# Reading a nanobody interface with ThiS

The target is the bacterial sulfur carrier protein ThiS: MIRVVINGEEQSLERPLTVAEYVASLPVNRRWVAVARNGEVVPRHRWHEILIEEGDVVEVVRMVGGGAPRDGTMVVESRGPDQPTGGERV

The starting binder is a nanobody: QVQLQESGGGLVQPGGSLRLSCAASGSISSINPMGWYRQAPGKQREPVAISLSGGIALYAEPVKGRFTISRDNAQNKVYLQMNSLKPEDTAVYYCWLQLGRNLGDSWGQGTQVTVSS

Computed backbone of the complex, before any changes:
């Protein structure tokens, strides 16, 4: 059992999961999901390699509405105090 | 239960600016995704800007560089600064919050933004 926080709520998982495994367990269209872990966006191409582990803080964004975003319709901007950011699609 | 209340909409000329505010009441965490969607007449509701923790913001392509989302976690508020407004930005703007394990949504009542020459 691991304890994690997902979208502000504590959750227990049976074991560490990759981001891909976790998203696959949700009733969502994966095409329209963005994931951040511990304050960093997890790009879709890395979902299979990044684990959700004990104490992780995860944000899962399911885009709603009829205008479904495609790859590249939402642009990431990270605004850390010392980091200029360019757009990266999620 | 969470309730969202928007304010700051209005009528503005092209090239103008508006700042939308949304106050959340109820029990939320600073790590719940919050943001803004909009719905123009005859169109489907679409995401505009979403604030995540760690200073991460997601923007729709048409608004990047013109709109800035910000969040005041101490007051459970989210803001949308809209600059260089265009007629195509005319819509009802909804504050939005995503709840945790159920991926549920909470929506405000909406605030009208009209950009007219």
């Amino acid at each position: 059992m691991i304890r994690v926080v997902i979208n502000g709520e504590e959750q227990s998982l049976e074991r560490p999961l990759t981001v891909a495994e976790y998203v696959a367990s949700l009733p969502v269209n994966r095409r329209w999901v963005a994931v951040a872990r511990n304050g960093e966006v997890v790009p879709r191409h890395r979902w299979h390699e990044i684990l959700i582990e004990e104490g992780d803080v995860v944000e899962v964004v399911r885009m709603v509405g009829g205008g479904a975003p495609r790859d590249g319709t939402m642009v990431v901007e990270s605004r850390g105090p010392d980091q200029p950011t360019g757009g990266e699609r999620v | 239960q969470v309730q969202l209340q928007e304010s700051g909409g209005g009528l503005v000329q092209p090239g103008g600016s508006l700042r939308l505010s949304c106050a959340a009441s109820g029990s939320i965490s600073s790590i719940n995704p919050m943001g803004w969607y909009r719905q123009a007449p005859g169109k489907q509701r679409e995401p505009v800007a979403i604030s995540l923790s760690g200073g991460i913001a997601l923007y729709a392509e048409p608004v990047k560089g013109r709109f800035t989302i910000s969040r005041d976690n101490a007051q459970n508020k989210v803001y949308l600064q809209m600059n260089s407004l265009k007629p195509e930005d005319t819509a009802v703007y909804y504050c939005w919050l995503q709840l945790g394990r159920n991926l549920g949504d909470s929506w405000g009542q909406g605030t009208q933004v009209t950009v007219s020459s």

Residues are numbered sequentially along each chain, without an antibody numbering scheme. All structures and binding outcomes here are computed, and none has been measured at the bench.

The site centres on the target's Glu59 to Arg62 strand. The binder's CDR1 lies by target Asn7 and Gly8, while CDR3 reaches Glu9, Leu26 and Arg62. CDR2 pairs backbones with a second target strand at Val75 and Glu77, and the framework covers target Val64 and Met74. Each mutant is built on the best design so far, the incumbent, and compared with it.

## 1. What does A57Y do in CDR2?

It makes no appreciable predicted difference. Binder Ala57 hydrogen-bonds to target Glu77 backbone to backbone, which tyrosine does too. The ring adds contact with target Arg79, while binder Leu52 loses touch with target Glu59. The starting design remains the incumbent.

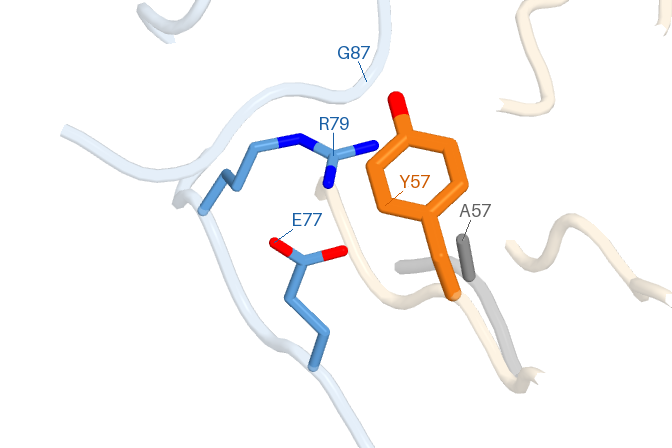
A57Y beside target Glu77, Arg79 and Gly87, with the old side chain gray, the new one orange and target residues blue. Each close-up shows one of several predicted models, with close polar atoms joined by dashes; the text counts only contacts that most of the models share.

## 2. How does A57L fare at the same position?

The predicted effect is neutral, and alanine stays. Leucine keeps the backbone bond to target Glu77 and adds nothing, while a few CDR1 and CDR3 contacts lapse. Position 57 seems to work through its main chain, leaving the side chain fairly free.

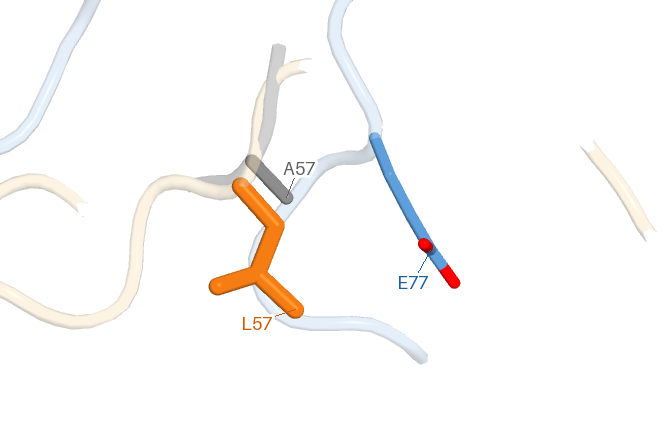
A57L with target Glu77.

## 3. Does L52I matter to CDR2?

No real change is expected, so the incumbent stands. Isoleucine rests against target Glu59 and Val61 just as leucine does, suggesting that either greasy isomer can cover this patch. Binder Ser53 loses its backbone bond to target Glu59, and CDR1 sheds some contact, without evident cost.

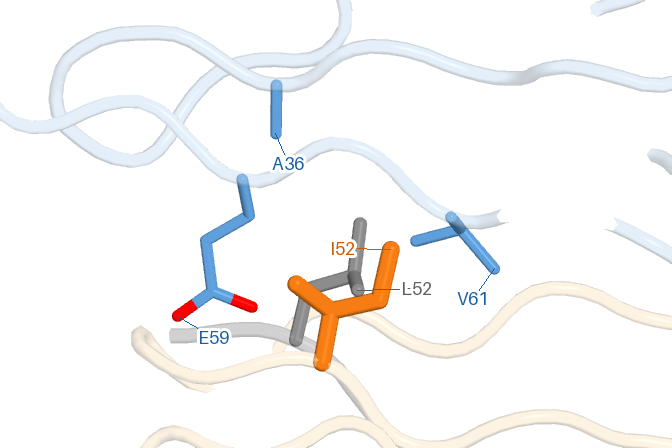
L52I near target Ala36, Glu59 and Val61.

## 4. What comes of R101S+L103F in CDR3?

The pair is expected to help, and this mutant becomes the incumbent. Binder Arg101 gives up its salt bridge and backbone bond to target Glu9, and serine hydrogen-bonds to target Gln11 instead. Phe103 keeps leucine's contacts with target Leu26 and Val60 and its backbone bond to Arg62, and also presses against Val28 and Arg62. Either a compact polar group or wider hydrophobic coverage could be responsible, and this mutant cannot separate them.

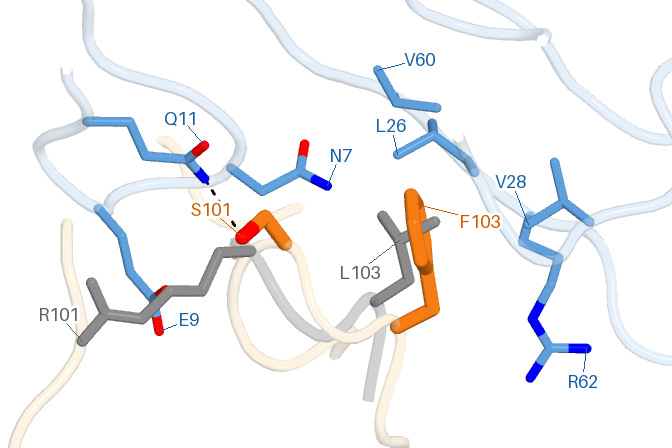
R101S+L103F among target Asn7, Glu9, Gln11, Leu26, Val28, Val60 and Arg62.

## 5. How does CDR2 respond to S53G+A57N?

Predicted binding holds level, and neither substitution is kept. Glycine removes binder Ser53's side-chain hydrogen bond to target Glu59 but retains the backbone one, and neighbouring Gly54 supplies another. Asn57 adds a side-chain bond to target Glu77. These polar gains and losses may cancel, or each may be worth little.

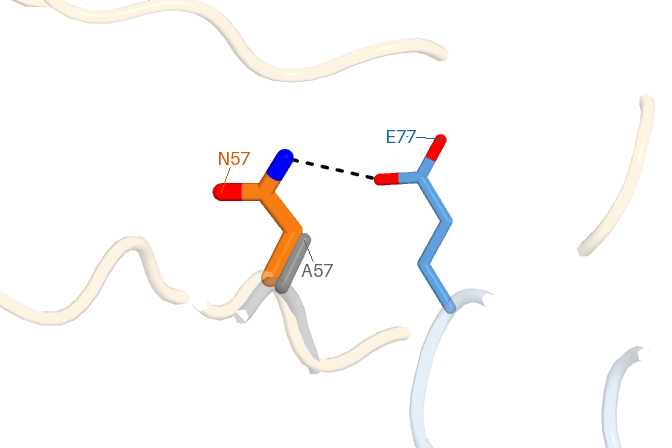
The A57N substitution with target Glu77.

## 6. What happens with G55Q?

The predicted effect is negligible, so glycine stays. Binder Gly55 only grazes target Glu77 and Arg79, whereas glutamine lies against Arg79 and bonds to it backbone to backbone. Extra contact at this edge does not translate into a better design.

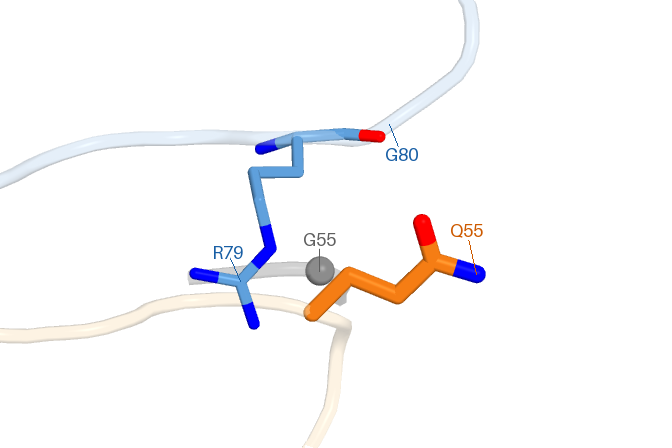
G55Q beside target Arg79 and Gly80.

## 7. What is the effect of D105S in CDR3?

The predicted effect is positive, and Ser105 joins the incumbent. Binder Asp105 forms a salt bridge with target Arg62, while serine merely brushes Arg62 and Val64. Elsewhere, binder Ile50 gains contact with target Met63. A salt bridge must repay the cost of stripping water from its charges, and beside nonpolar Val64 a small neutral residue may be the better bargain.

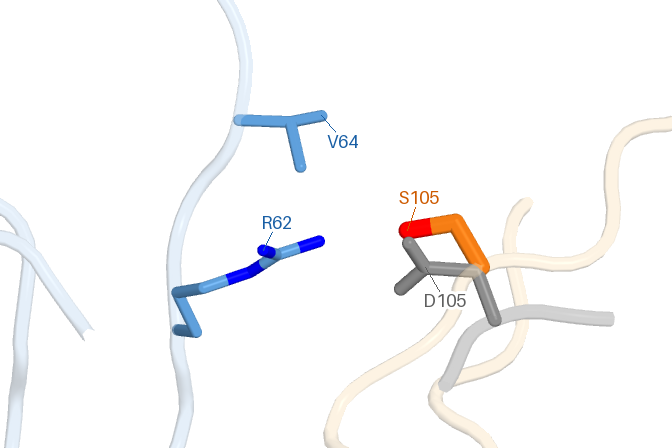
D105S with target Arg62 and Val64.

## 8. How does Q98Y play out in CDR3?

It is expected to hurt badly, and glutamine is retained. Binder Gln98 hydrogen-bonds to the backbone of target Val60 and Arg62. With tyrosine, the complex cannot be placed reliably, so there are no new contacts to read. A plausible inference is that the bulky ring cannot fit where a slender amide meets the strand.

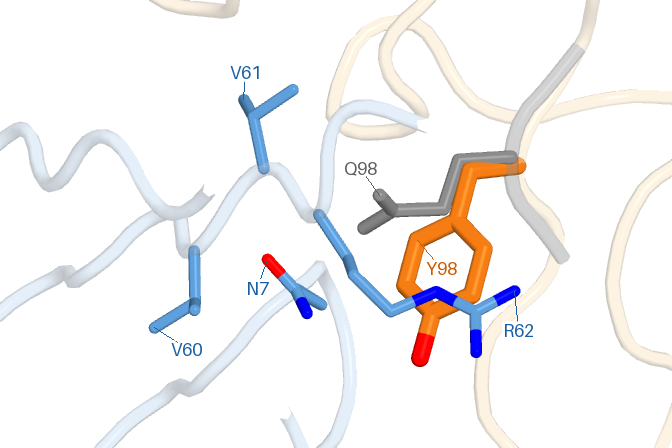
Q98Y laid onto the earlier design's pose, with target Asn7, Val60, Val61 and Arg62.

## 9. What follows from the reversion F103L?

Restoring leucine is expected to help, giving a new incumbent that carries R101S+D105S. Leu103 keeps target Val60 and the backbone bond to Arg62, though it loses the ring's reach to Leu26 and Val28. In CDR1, Ile31 regains target Val5 and Val57, and Asn32 its bond to Asn7, while some other contacts fade. The smaller side chain may let the binder seat better. This also casts doubt on phenylalanine's part in the fourth mutant's gain.

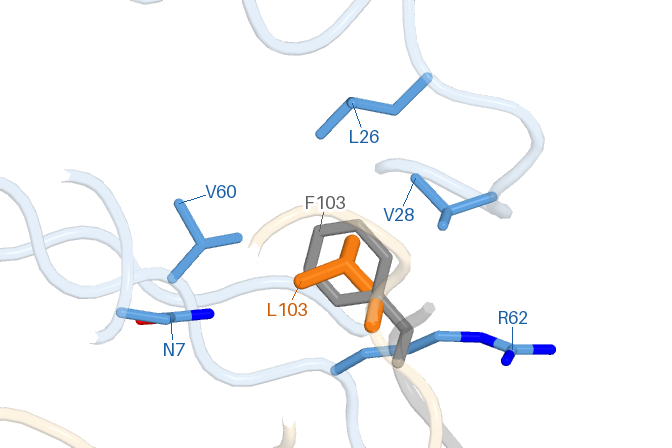
F103L among target Asn7, Leu26, Val28, Val60 and Arg62.

## 10. Where does I56L+A57L leave the design?

The predicted effect is strongly negative, and the pair is dropped. Binder Ile56 touches target Gly39, Glu40 and Val41, and leucine misses Gly39. Leu57 keeps its backbone bond and leans on target Glu77 and Arg79. Since A57L alone is neutral in the starting design, suspicion falls on I56L or the combination, but such modest contact changes do not explain so large a loss.

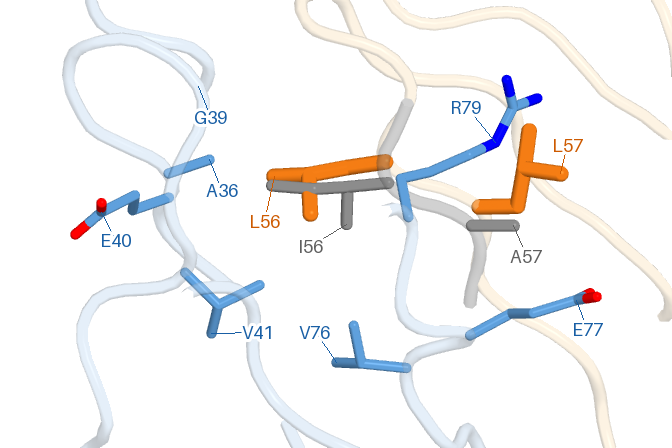
I56L+A57L with target Gly39, Glu40, Val41, Glu77 and Arg79.

## 11. What does Y59H do at the end of CDR2?

Predicted binding is essentially unchanged, and tyrosine remains. Both residues pair their backbone with target Val75. Tyrosine lies against target Glu77, whereas histidine hydrogen-bonds to it, and binder Glu61 recovers a backbone bond to target Thr73. Exchanging packing for a polar contact looks like an even trade.

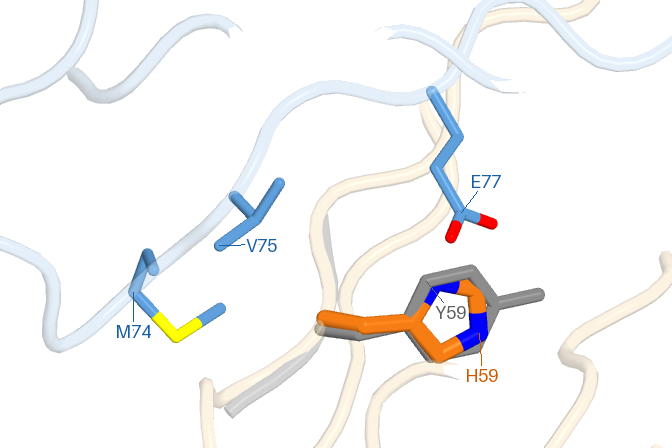
Y59H beside target Met74, Val75 and Glu77.

## 12. And what about Y59I?

This substitution is expected to help and is carried forward. Isoleucine preserves both the backbone bond to target Val75 and the packing against Glu77, while binder Ile56 lets go of target Gly39 and Val41. The bond from binder Glu61 to target Thr73 returns, but it does so with histidine too, so it hardly explains the gain. Perhaps isoleucine's beta-branching, which favors extended backbones, steadies the strand pairing.

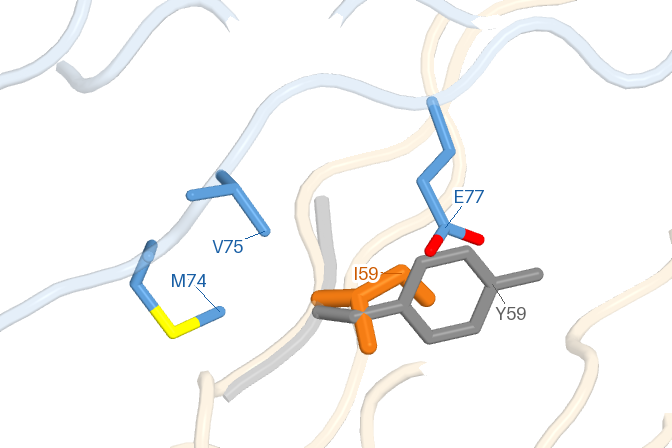
Y59I beside target Met74, Val75 and Glu77.

## 13. How is S105K received in CDR3?

Its predicted effect is heavily negative, so serine stays. Where binder Ser105 scarcely meets target Val64, lysine packs against it and hydrogen-bonds to the backbone of Arg62. It also brings a positive charge close to that arginine, and repulsion probably outweighs the added contacts. Serine now beats both an acid and a base here.

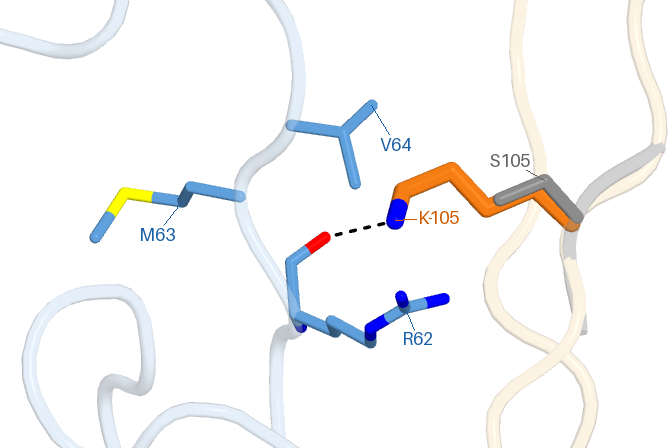
S105K with target Arg62, Met63 and Val64.

## 14. What does S101E bring to CDR3?

It is expected to hurt a great deal and is discarded. In the incumbent, binder Ser101 touches target Ile6 and hydrogen-bonds to Glu9 and Gln11. Glutamate loses all of this and sets its negative charge near Glu9, while CDR1 loses contacts with target Val5, Asn7 and Glu59. Repulsion between the acids likely disturbs both loops.

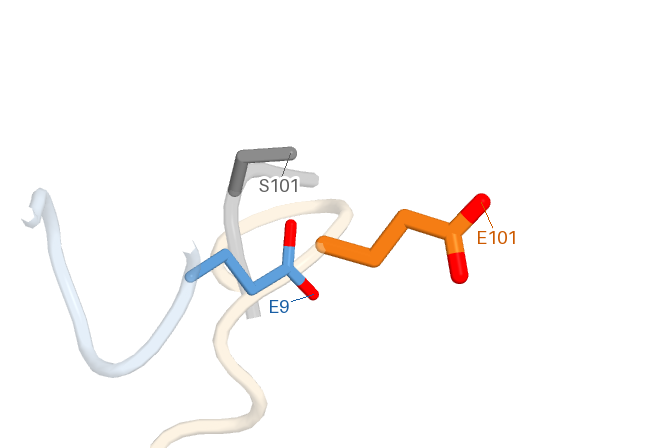
S101E with target Glu9, the old binder laid onto the new pose.

## 15. What does S101R do in this background?

The prediction is a tie, and serine keeps its place. Arginine retains only the backbone bond to target Glu9, without the starting design's salt bridge, and binder Ser29 gains contact with target Gly8. Position 101 thus appears to accept neutral or positive residues, and serine shows no clear advantage over arginine here.

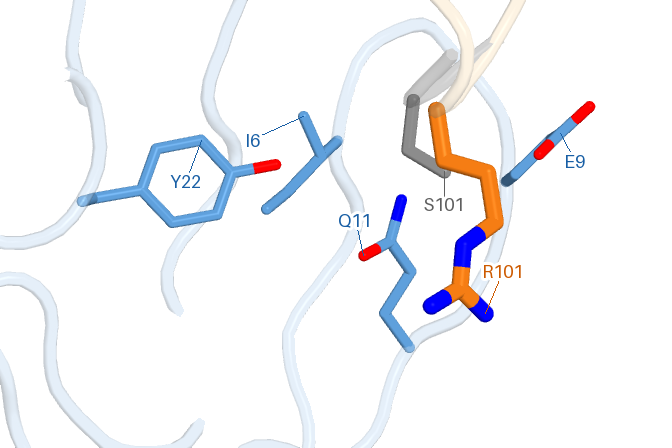
S101R among target Ile6, Glu9, Gln11 and Tyr22.

## 16. How does G54D sit in CDR2?

The predicted effect is negative, leaving the incumbent in place. Binder Gly54 hardly reaches target Gly39, whereas aspartate forms a salt bridge with target Arg79. Binder Leu52, Ile56 and Gln98 gain contacts, but Ile31 loses target Val5, Val57 and Glu59. The new side chain may shift the binder at CDR1's expense, or the turn may need glycine's flexibility.

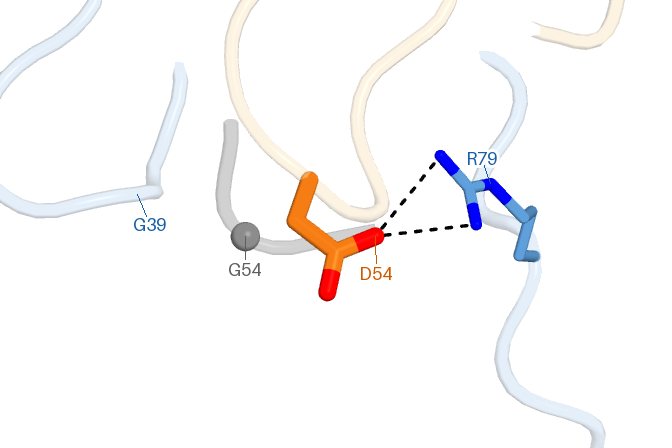
G54D with target Gly39 and Arg79.

## 17. Does S29T make a difference in CDR1?

It is expected neither to help nor to hurt, and is not adopted. Threonine, larger by a methyl group, turns binder Ser29's glancing contact with target Gly8 into packing, while binder Ile31 loses target Glu59. This position seems peripheral.

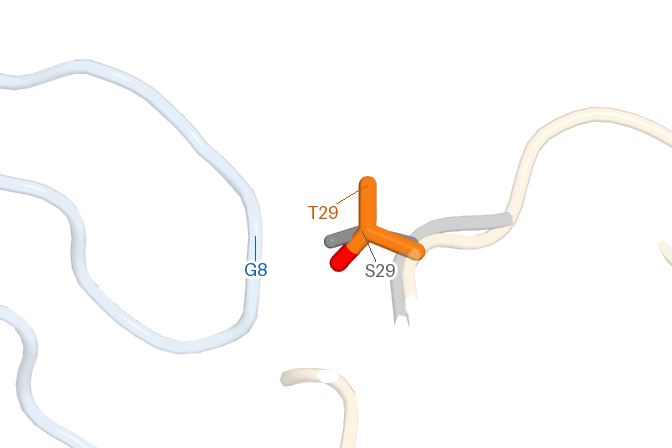
S29T beside target Gly8.

## 18. What results from I56T+I59N in CDR2?

Together they are expected to hurt, so both isoleucines stay. Binder Ile56, now resting on target Glu40 and Ser78, gives way to a threonine that hydrogen-bonds to the backbone of Gly39. Asn59 keeps its backbone bond to target Val75 and contact with Glu77, adding a hydrogen bond to the latter. The polar bonds may not repay the lost hydrophobic surface, though neither substitution can be blamed alone.

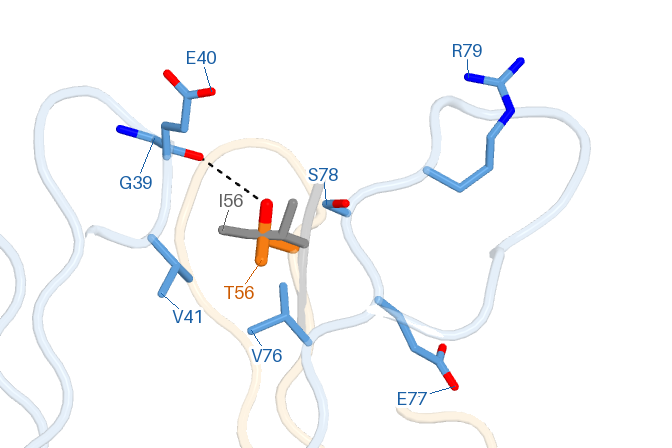
The I56T substitution with target Gly39, Glu40, Val41, Glu77 and Ser78.

## 19. What do we get from L99Y+G100H in CDR3?

The predicted effect is sharply negative, and both are rejected. Binder Leu99 only skims target Asn7, and tyrosine finds no lasting partner. His100 trades glycine's backbone bond to Asn7 for contact with Asn7 and Glu9 and a hydrogen bond to Glu9. Binder Ile31 again loses target Val5, Val57 and Glu59. Added bulk may distort the loop, but the two substitutions are not tested separately.

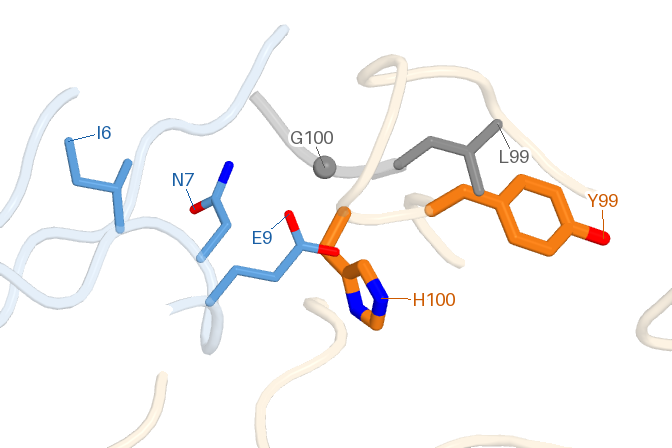
L99Y+G100H near target Ile6, Asn7 and Glu9.

## What does this target want from a binder?

The best design carries Y59I+R101S+D105S. Its modelled interface is confident, and it is predicted to bind far better than the start.

Its sequence is: QVQLQESGGGLVQPGGSLRLSCAASGSISSINPMGWYRQAPGKQREPVAISLSGGIALIAEPVKGRFTISRDNAQNKVYLQMNSLKPEDTAVYYCWLQLGSNLGSSWGQGTQVTVSS

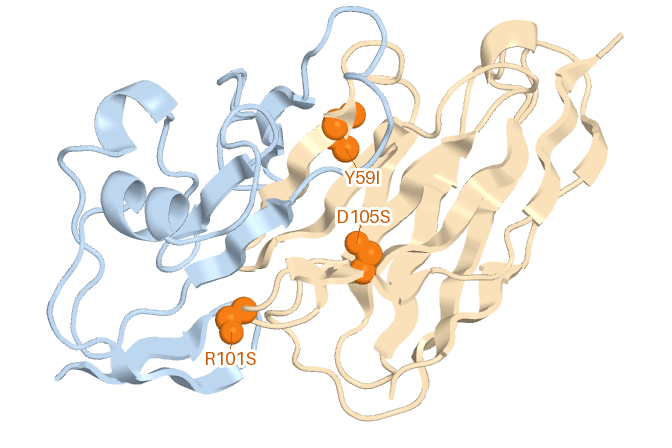
The final complex, target pale blue and binder pale orange, with side chains that differ from the start as orange spheres.

The predictions favor a CDR2 whose backbone pairs with target Val75, Glu77 and Arg79, with isoleucine at binder position 59 and the original Gly54 and Ile56. Binder positions 29, 52, 55 and 57 tolerate the single substitutions tried. Hydrophobic cover comes from binder Ile31, Pro33, Ile50 and Leu58 over target Val5, Val61 and Met74, and from Tyr37 and Trp107 over Val64, although these positions go untested.

In CDR3, the predictions favor Gln98's amide against the target backbone at Arg62, serine or arginine at 101, leucine over phenylalanine at 103, and a small neutral residue at 105. They argue against tyrosine at 98, enlarging 99 and 100 together, and placing like charges near target Glu9 or Arg62. Even a salt bridge is no guarantee, since designs are predicted to do better without aspartate at binder position 54 or 105.